# Fitting an antibody Fv to an XRE family transcriptional regulator

A phenylalanine at the end of a helix marked this site on an XRE family transcriptional regulator from Pseudomonadota. It was the site's only aromatic residue, accompanied by leucines, a valine and three glutamates.

The target sequence: MSSWDSLIHFRNHNVAFGRALRNLRKTAKLTQEHLGFEAGLDRTYISVLERGERSPTLDTMVSLSEVFGLSISELASHIQSQLDEMRDNQDSSGALDQ

The starting antibody Fv: VH: QVQLQESGPGLVKPSETLSLTCTVSGFSVNIGQWHWVRQAPGKGLEWLGVITPFLPPKYNTPFTSRLTISVDTSKNQFSLKLSSVTAADTAVYYCARFRGSFSHHWGQGTLVTVSS VL: EIVLTQSPDFQSVTPKEKVTITCRASQSVGNNLHWYQQKPDQSPKLLIKHASELLSGIPSRFSGSGSGTDFTLTINSLEAEDAATYYCQQSSLHTVTFGQGTKLEIK

Structure prediction before any mutation:
Amino acid sequence: MSSWDSLIHFRNHNVAFGRALRNLRKTAKLTQEHLGFEAGLDRTYISVLERGERSPTLDTMVSLSEVFGLSISELASHIQSQLDEMRDNQDSSGALDQ
Amino acid sequence: QVQLQESGPGLVKPSETLSLTCTVSGFSVNIGQWHWVRQAPGKGLEWLGVITPFLPPKYNTPFTSRLTISVDTSKNQFSLKLSSVTAADTAVYYCARFRGSFSHHWGQGTLVTVSS
Amino acid sequence: EIVLTQSPDFQSVTPKEKVTITCRASQSVGNNLHWYQQKPDQSPKLLIKHASELLSGIPSRFSGSGSGTDFTLTINSLEAEDAATYYCQQSSLHTVTFGQGTKLEIK
Repeated sequence: MSSWDSLIHFRNHNVAFGRALRNLRKTAKLTQEHLGFEAGLDRTYISVLERGERSPTLDTMVSLSEVFGLSISELASHIQSQLDEMRDNQDSSGALDQ
Repeated sequence: QVQLQESGPGLVKPSETLSLTCTVSGFSVNIGQWHWVRQAPGKGLEWLGVITPFLPPKYNTPFTSRLTISVDTSKNQFSLKLSSVTAADTAVYYCARFRGSFSHHWGQGTLVTVSS
Repeated sequence: EIVLTQSPDFQSVTPKEKVTITCRASQSVGNNLHWYQQKPDQSPKLLIKHASELLSGIPSRFSGSGSGTDFTLTINSLEAEDAATYYCQQSSLHTVTFGQGTKLEIK
């Protein structure tokens, strides 16, 4: 029980990254395959990242930021916006008080 | 293969608006950083500003009140408008695509002369 | 605002000689300092990125060094086609600055 809860808790940042990445990609009107080609990453890896199933490396974050014309700090702002949205949804429901 | 080409009038009257368009082929304007740089005759390179799809445009400080950079995604173009021009705005204007902090892709440049 | 100051502004040089051009940044830019060559009536051409990384297709007589605030472009045995103006460039949070340029002429 506790290790499962810890794993879910650790994945919030990966989910936020994945949502930010998907939003950036869709706004730019790119397929996962095209984004992977531009970033030098496999399409399957893009899919895994967007689903929040893996933590991106710093190298991966830098490559993706350059494709979108963002600095690392600007990419981080997109991630933070998703973290804030997730927290606000949890507070609204009242079900996820930790 | 990415190519950039500037277009627009070569002559503009003082006090009017200089308007240029950069047509991009081989790459989408929906990603990357799209810059304008100019060079007055016999002078150095002067950065004007940048647009990215995800951020407001950013302008070099002396130009913030006169410069507008915009994107037309349907034509795969980005544009520059510089208002209230004077003879000091006579220059060759370049568009450039930056990846990270440098640019490997430049337009050929277009001379704009501001004269009565 | 980061200011890039190049030295010299102008140099008349003999073929086969070694040429050194410097660029000093008013603040540290790490290794985010890039060198361009511009020939008359042409667009700038990227030679070196990140202080020392030579672009594909650029002759090996060109090299770059430095980090932080002090950077050097070296042409090791100048050739006639190297007559051009050279610019250093940095970018910080999308704001771009160029050095004032160094013009090389063949003597």

All structures and outcomes described here were predicted by a model, and none was measured. The prefixes H: and L: mark the binder's heavy and light chains, each numbered sequentially, and residues without a prefix belong to the target.

In the starting complex, CDR-H1 ran across the site, with H:Ile31 against Leu30, Glu38, Val67 and that phenylalanine, Phe68. CDR-H2 added hydrophobic contacts, while CDR-H3 reached Glu66 and CDR-L3 reached Glu74.

## L:histidine 94 to threonine

In CDR-L3, L:His94 lay against Leu70 and Glu74 and hydrogen-bonded to the glutamate. With threonine there, the candidate badly underperformed the starting design in silico. It could not be placed reliably on the target, perhaps because threonine was too short to reach the carboxylate.

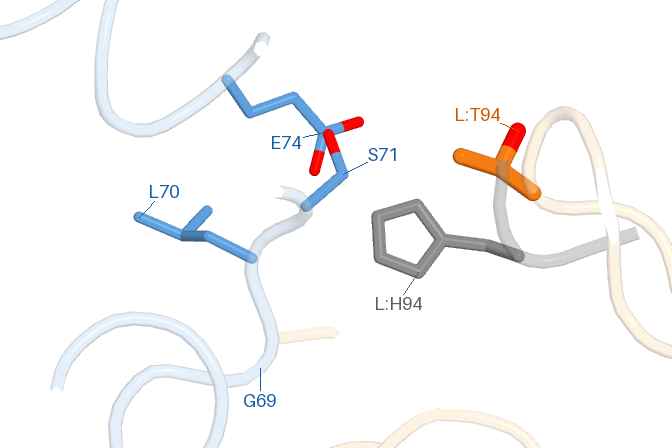
L:His94 (gray) to threonine (orange), overlaid on the earlier pose, with the target's Gly69, Leu70, Ser71 and Glu74 in blue. Here and below, any dashes link polar atoms that lie close in one sampled model; the description keeps to bonds found in a majority of the models.

## H:glycine 100 to valine

H:Gly100 in CDR-H3 only grazed Glu66. The predicted effect of valine was strongly negative. No convincing binding arrangement emerged, and the loop may have needed either glycine's backbone freedom or its small size.

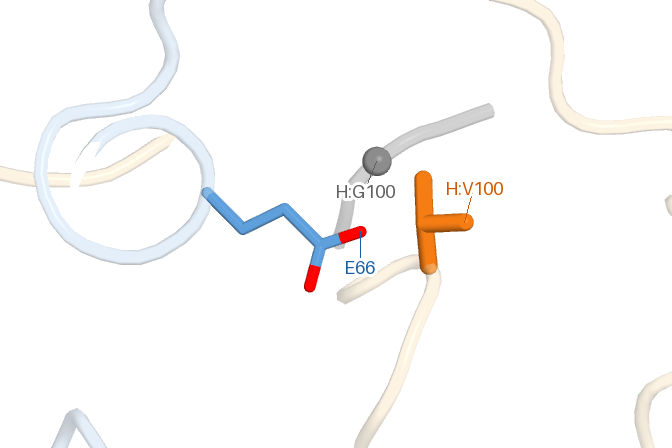
H:Gly100 to valine, beside the target's Glu66.

## H:glycine 32 to isoleucine

H:Gly32 in CDR-H1 made a main-chain hydrogen bond with the backbone of Val67. Isoleucine was predicted to be severely damaging. The complex became uncertain, possibly because a side chain that branches so near the backbone disturbed this close approach.

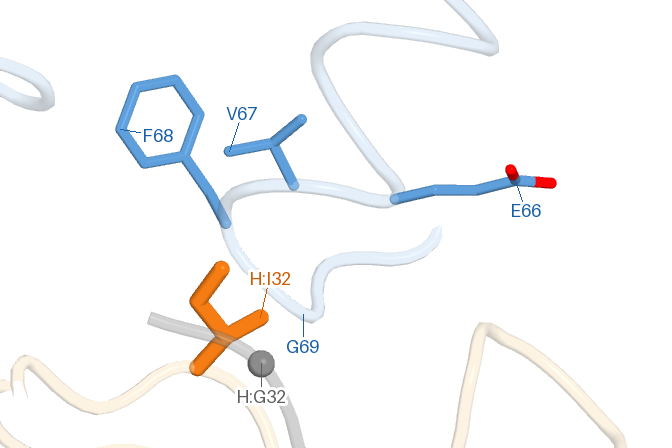
H:Gly32 to isoleucine, overlaid on the earlier pose, with Glu66, Val67, Phe68 and Gly69.

## H:leucine 55 to valine

From CDR-H2, H:Leu55 rested on Leu70 and Glu74. Valine was predicted to be tolerated but brought no gain, so leucine stayed. The shorter side chain kept Glu74 and lost Leu70, suggesting that this particular leucine contact was dispensable.

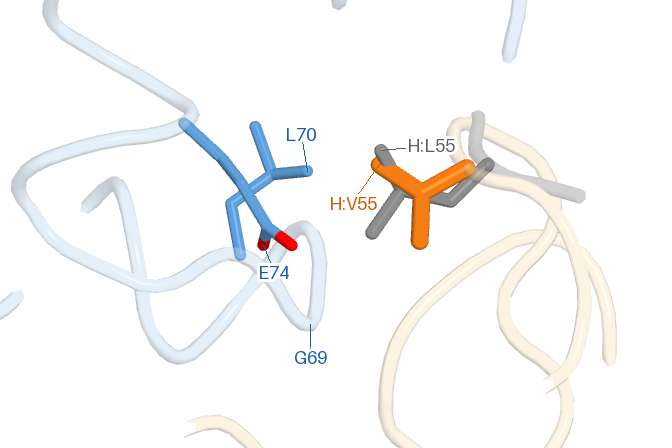
H:Leu55 to valine, near Gly69, Leu70 and Glu74.

## L:leucine 93 to phenylalanine

L:Leu93 in CDR-L3 had no persistent contact with the target. With phenylalanine, the modelled interaction was essentially unchanged, and the mutation was not kept. The ring found no lasting partner either, which probably explained the indifference.

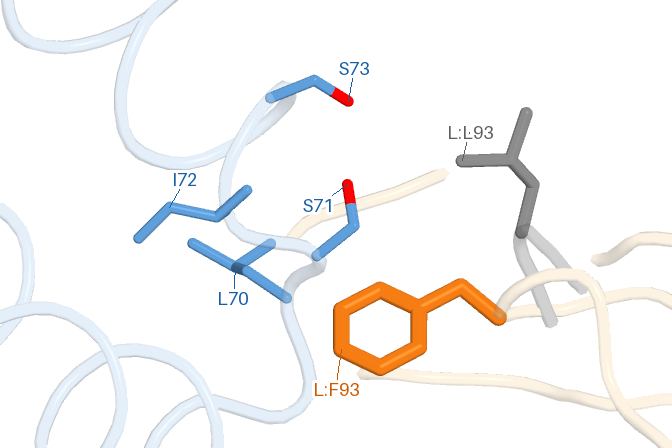
L:Leu93 to phenylalanine, with Leu70, Ser71, Ile72 and Ser73.

## H:leucine 55 to tryptophan

This candidate put tryptophan where H:Leu55 met Leu70 and Glu74. It was expected to be a much weaker binder than the starting design. Its position on the target was unresolved, and since leucine and valine both fitted, the indole was probably too bulky.

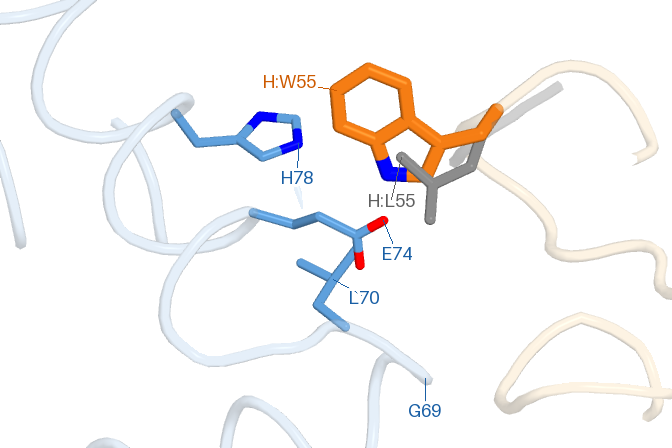
H:Leu55 to tryptophan, with Gly69, Leu70, Glu74 and His78.

## H:asparagine 30 to isoleucine

H:Asn30 in CDR-H1 sat against Ala28 and hydrogen-bonded to its backbone. The modelled interaction got far weaker with isoleucine. There was no dependable structure to inspect, but a hydrocarbon side chain cannot replace an amide's hydrogen bond, and that loss was a plausible cause.

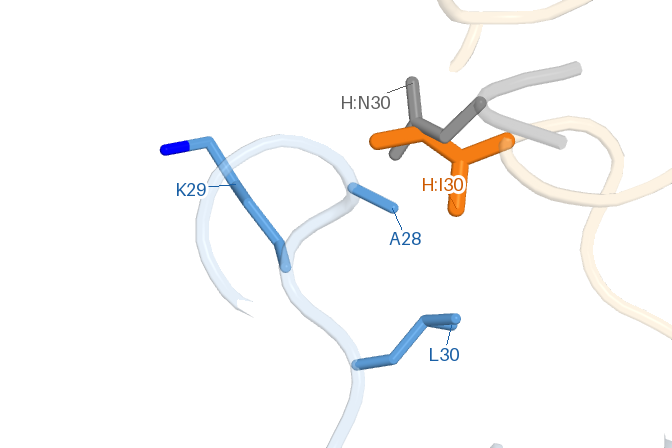
H:Asn30 to isoleucine, beside Ala28, Lys29 and Leu30.

## H:glutamine 33 to histidine

Further along CDR-H1, H:Gln33 lay over Gly69. The histidine candidate underperformed in silico by a wide margin and settled into no clear binding mode. The original contact offered little explanation, although a rigid ring may have fitted the target's loop less readily than a flexible glutamine.

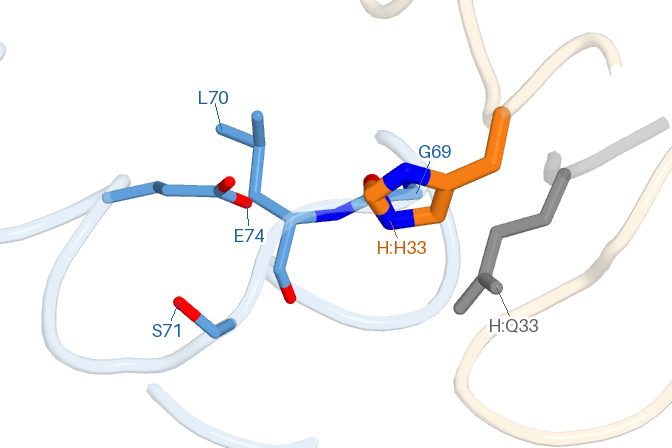
H:Gln33 to histidine, with Gly69, Leu70, Ser71 and Glu74.

## H:phenylalanine 27 to tyrosine

Tyrosine added one hydroxyl to H:Phe27, the CDR-H1 ring that leaned on Glu38. The predicted effect was large and negative, leaving the Fv's placement in doubt. The hydroxyl may have been crowded or buried without a partner, but the contacts did not account for so great a loss.

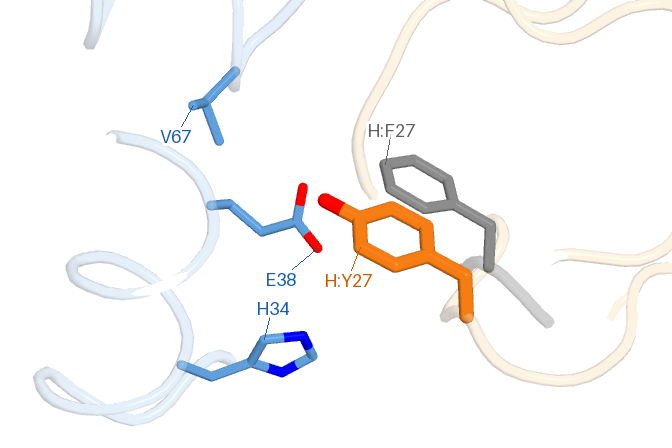
H:Phe27 to tyrosine, with His34, Glu38 and Val67.

## H:arginine 99 to methionine

H:Arg99 in CDR-H3 lay along Glu66, formed a salt bridge with it and hydrogen-bonded to the backbone of Glu38. Methionine was predicted to be highly damaging. No trustworthy complex resulted, suggesting that the starting design depended on polar links that methionine could not supply.

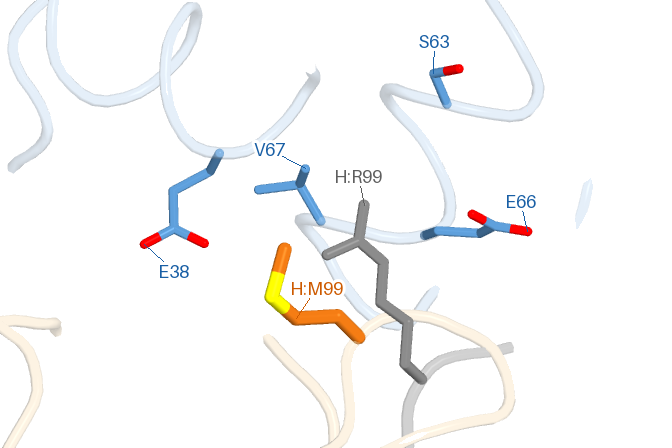
H:Arg99 to methionine, with Glu38, Ser63, Glu66 and Val67.

## H:phenylalanine 54 to valine

H:Phe54 in CDR-H2 nestled among Leu24, Thr27 and Phe68. The valine candidate was expected to be a weaker binder than the start, which remained the best design so far.

Valine kept those partners and also touched Ala28 and Leu70. Elsewhere, however, H:Leu55 lost Glu74, and H:Arg99 lost its hydrogen bond to Glu38 and its packing against Glu66. The Fv may have shifted to seat the smaller side chain, at the expense of other contacts.

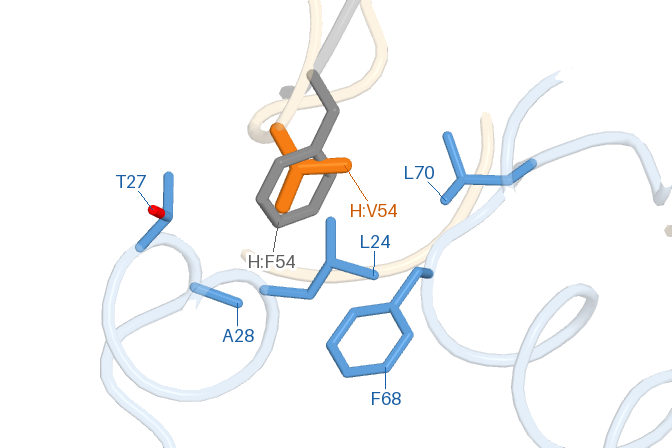
H:Phe54 to valine, among Leu24, Thr27, Ala28, Phe68 and Leu70.

## H:proline 53 to leucine

The neighbouring CDR-H2 residue, H:Pro53, just brushed Phe68. With leucine, the candidate far outperformed the start in silico and became the best design so far. H:Leu53 packed against Thr27 and Ala28, whose methyl groups offered a suitable surface for an aliphatic side chain. That added packing probably helped, and releasing proline's backbone constraint may have contributed too.

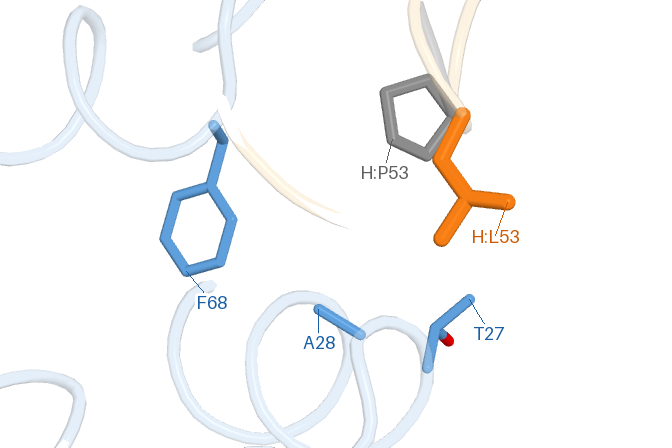
H:Pro53 to leucine, with Thr27, Ala28 and Phe68.

## H:arginine 99 to methionine, alongside H:Leu53

In the design carrying H:Leu53, H:Arg99 still held Glu66 and the backbone of Glu38. This time the predicted effect of methionine was about neutral, and arginine was retained. H:Met99 made only glancing contact with Glu66. The better-packed CDR-H2 had apparently made the polar links less necessary, so the cost of this mutation depended on the rest of the interface.

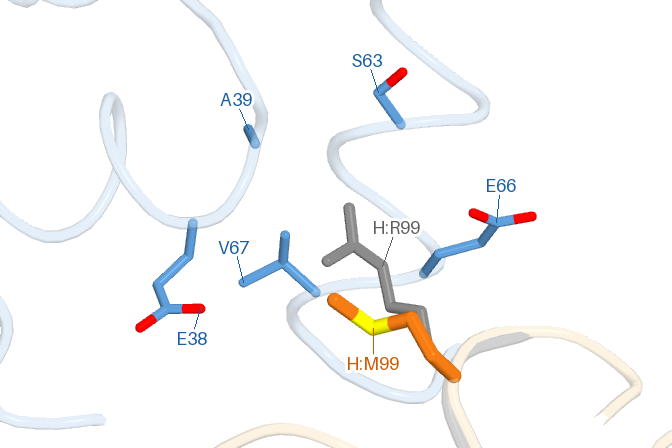
H:Arg99 to methionine, with Glu38, Ala39, Ser63, Glu66 and Val67.

## H:arginine 99 to lysine

Lysine preserved the positive charge with which H:Arg99 engaged Glu66 and the Glu38 backbone. It was predicted to be tolerated, roughly matching the best design so far without replacing it. H:Lys99 merely skimmed both glutamates. Together with methionine, this suggested that neither the salt bridge nor the charge was essential once H:Leu53 was present.

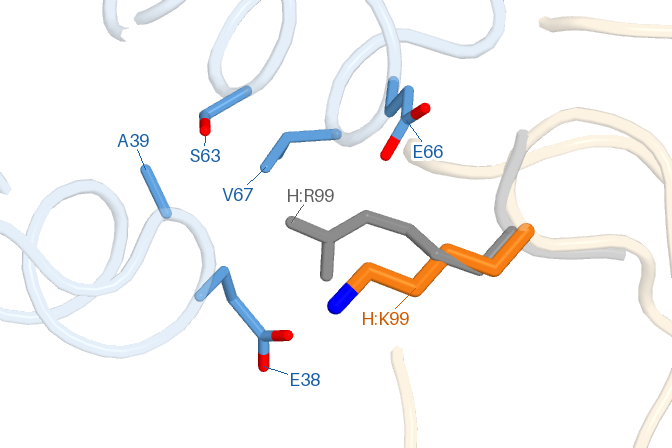
H:Arg99 to lysine, with Glu38, Ala39, Ser63, Glu66 and Val67.

## H:glycine 32 to tyrosine

With H:Leu53 in place, tyrosine replaced H:Gly32, whose contact was the backbone hydrogen bond to Val67. The mutation was predicted to be advantageous and was carried forward. H:Tyr32 preserved that bond, packed against Glu38, Glu66 and Val67, and added a hydrogen bond to Glu38.

Glycine was evidently not obligatory here. Tyrosine branches further from the backbone than isoleucine and has a polar tip, which may have suited this acidic surface. However, isoleucine was tried only without H:Leu53, so the background could also have contributed to the difference.

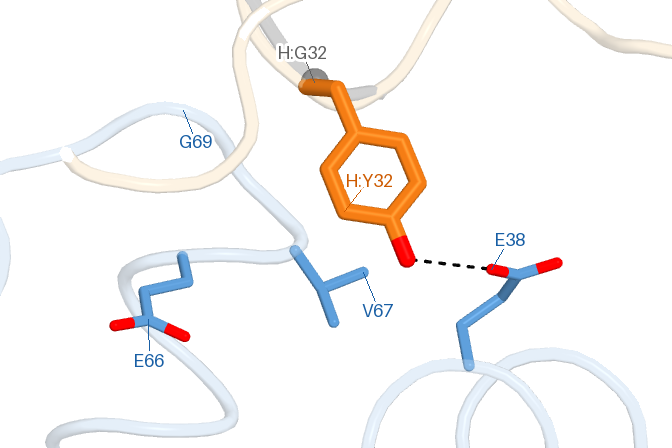
H:Gly32 to tyrosine, with Glu38, Glu66, Val67 and Gly69.

## The resulting design

The best design overall combined H:proline 53 to leucine with H:glycine 32 to tyrosine. Its interface was modelled with confidence, and it was expected to be a much stronger binder than the start.

Its sequence: VH: QVQLQESGPGLVKPSETLSLTCTVSGFSVNIYQWHWVRQAPGKGLEWLGVITLFLPPKYNTPFTSRLTISVDTSKNQFSLKLSSVTAADTAVYYCARFRGSFSHHWGQGTLVTVSS VL: EIVLTQSPDFQSVTPKEKVTITCRASQSVGNNLHWYQQKPDQSPKLLIKHASELLSGIPSRFSGSGSGTDFTLTINSLEAEDAATYYCQQSSLHTVTFGQGTKLEIK

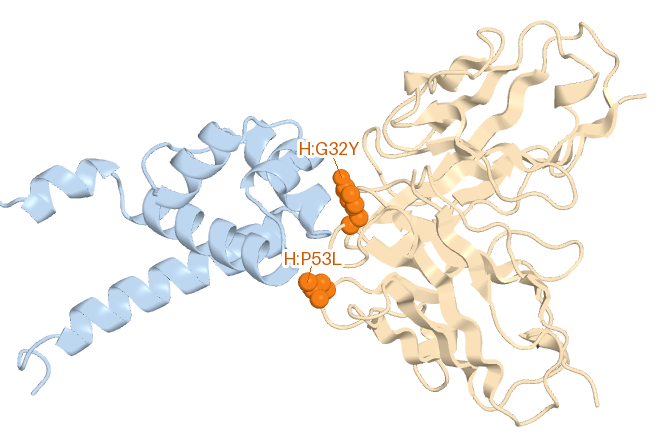
The whole final complex, with the target pale blue, the binder pale orange, and H:Tyr32 and H:Leu53 as orange spheres.

## What this target wants from a binder

The predictions favored hydrophobic coverage of Leu24, Thr27, Ala28 and Phe68, supplied by leucine at H:53 and phenylalanine at H:54. Beside them, H:55 suited a modest aliphatic side chain, either leucine or valine. In CDR-H1, they favored packing combined with hydrogen bonds: H:Asn30 to the Ala28 backbone, and H:Tyr32 to Glu38 and the Val67 backbone, supported by H:Phe27, H:Gln33 and the untested H:Ile31. L:His94 provided a polar partner for Glu74. H:Arg99 did the same for Glu66, although it became replaceable alongside H:Leu53.

The modelled changes to avoid were tryptophan at H:55, tyrosine at H:27, histidine at H:33, threonine at L:94, isoleucine at H:30 or H:32, and valine at H:54 or H:100. All were tried only in the starting design, and a better-packed interface might forgive some of them.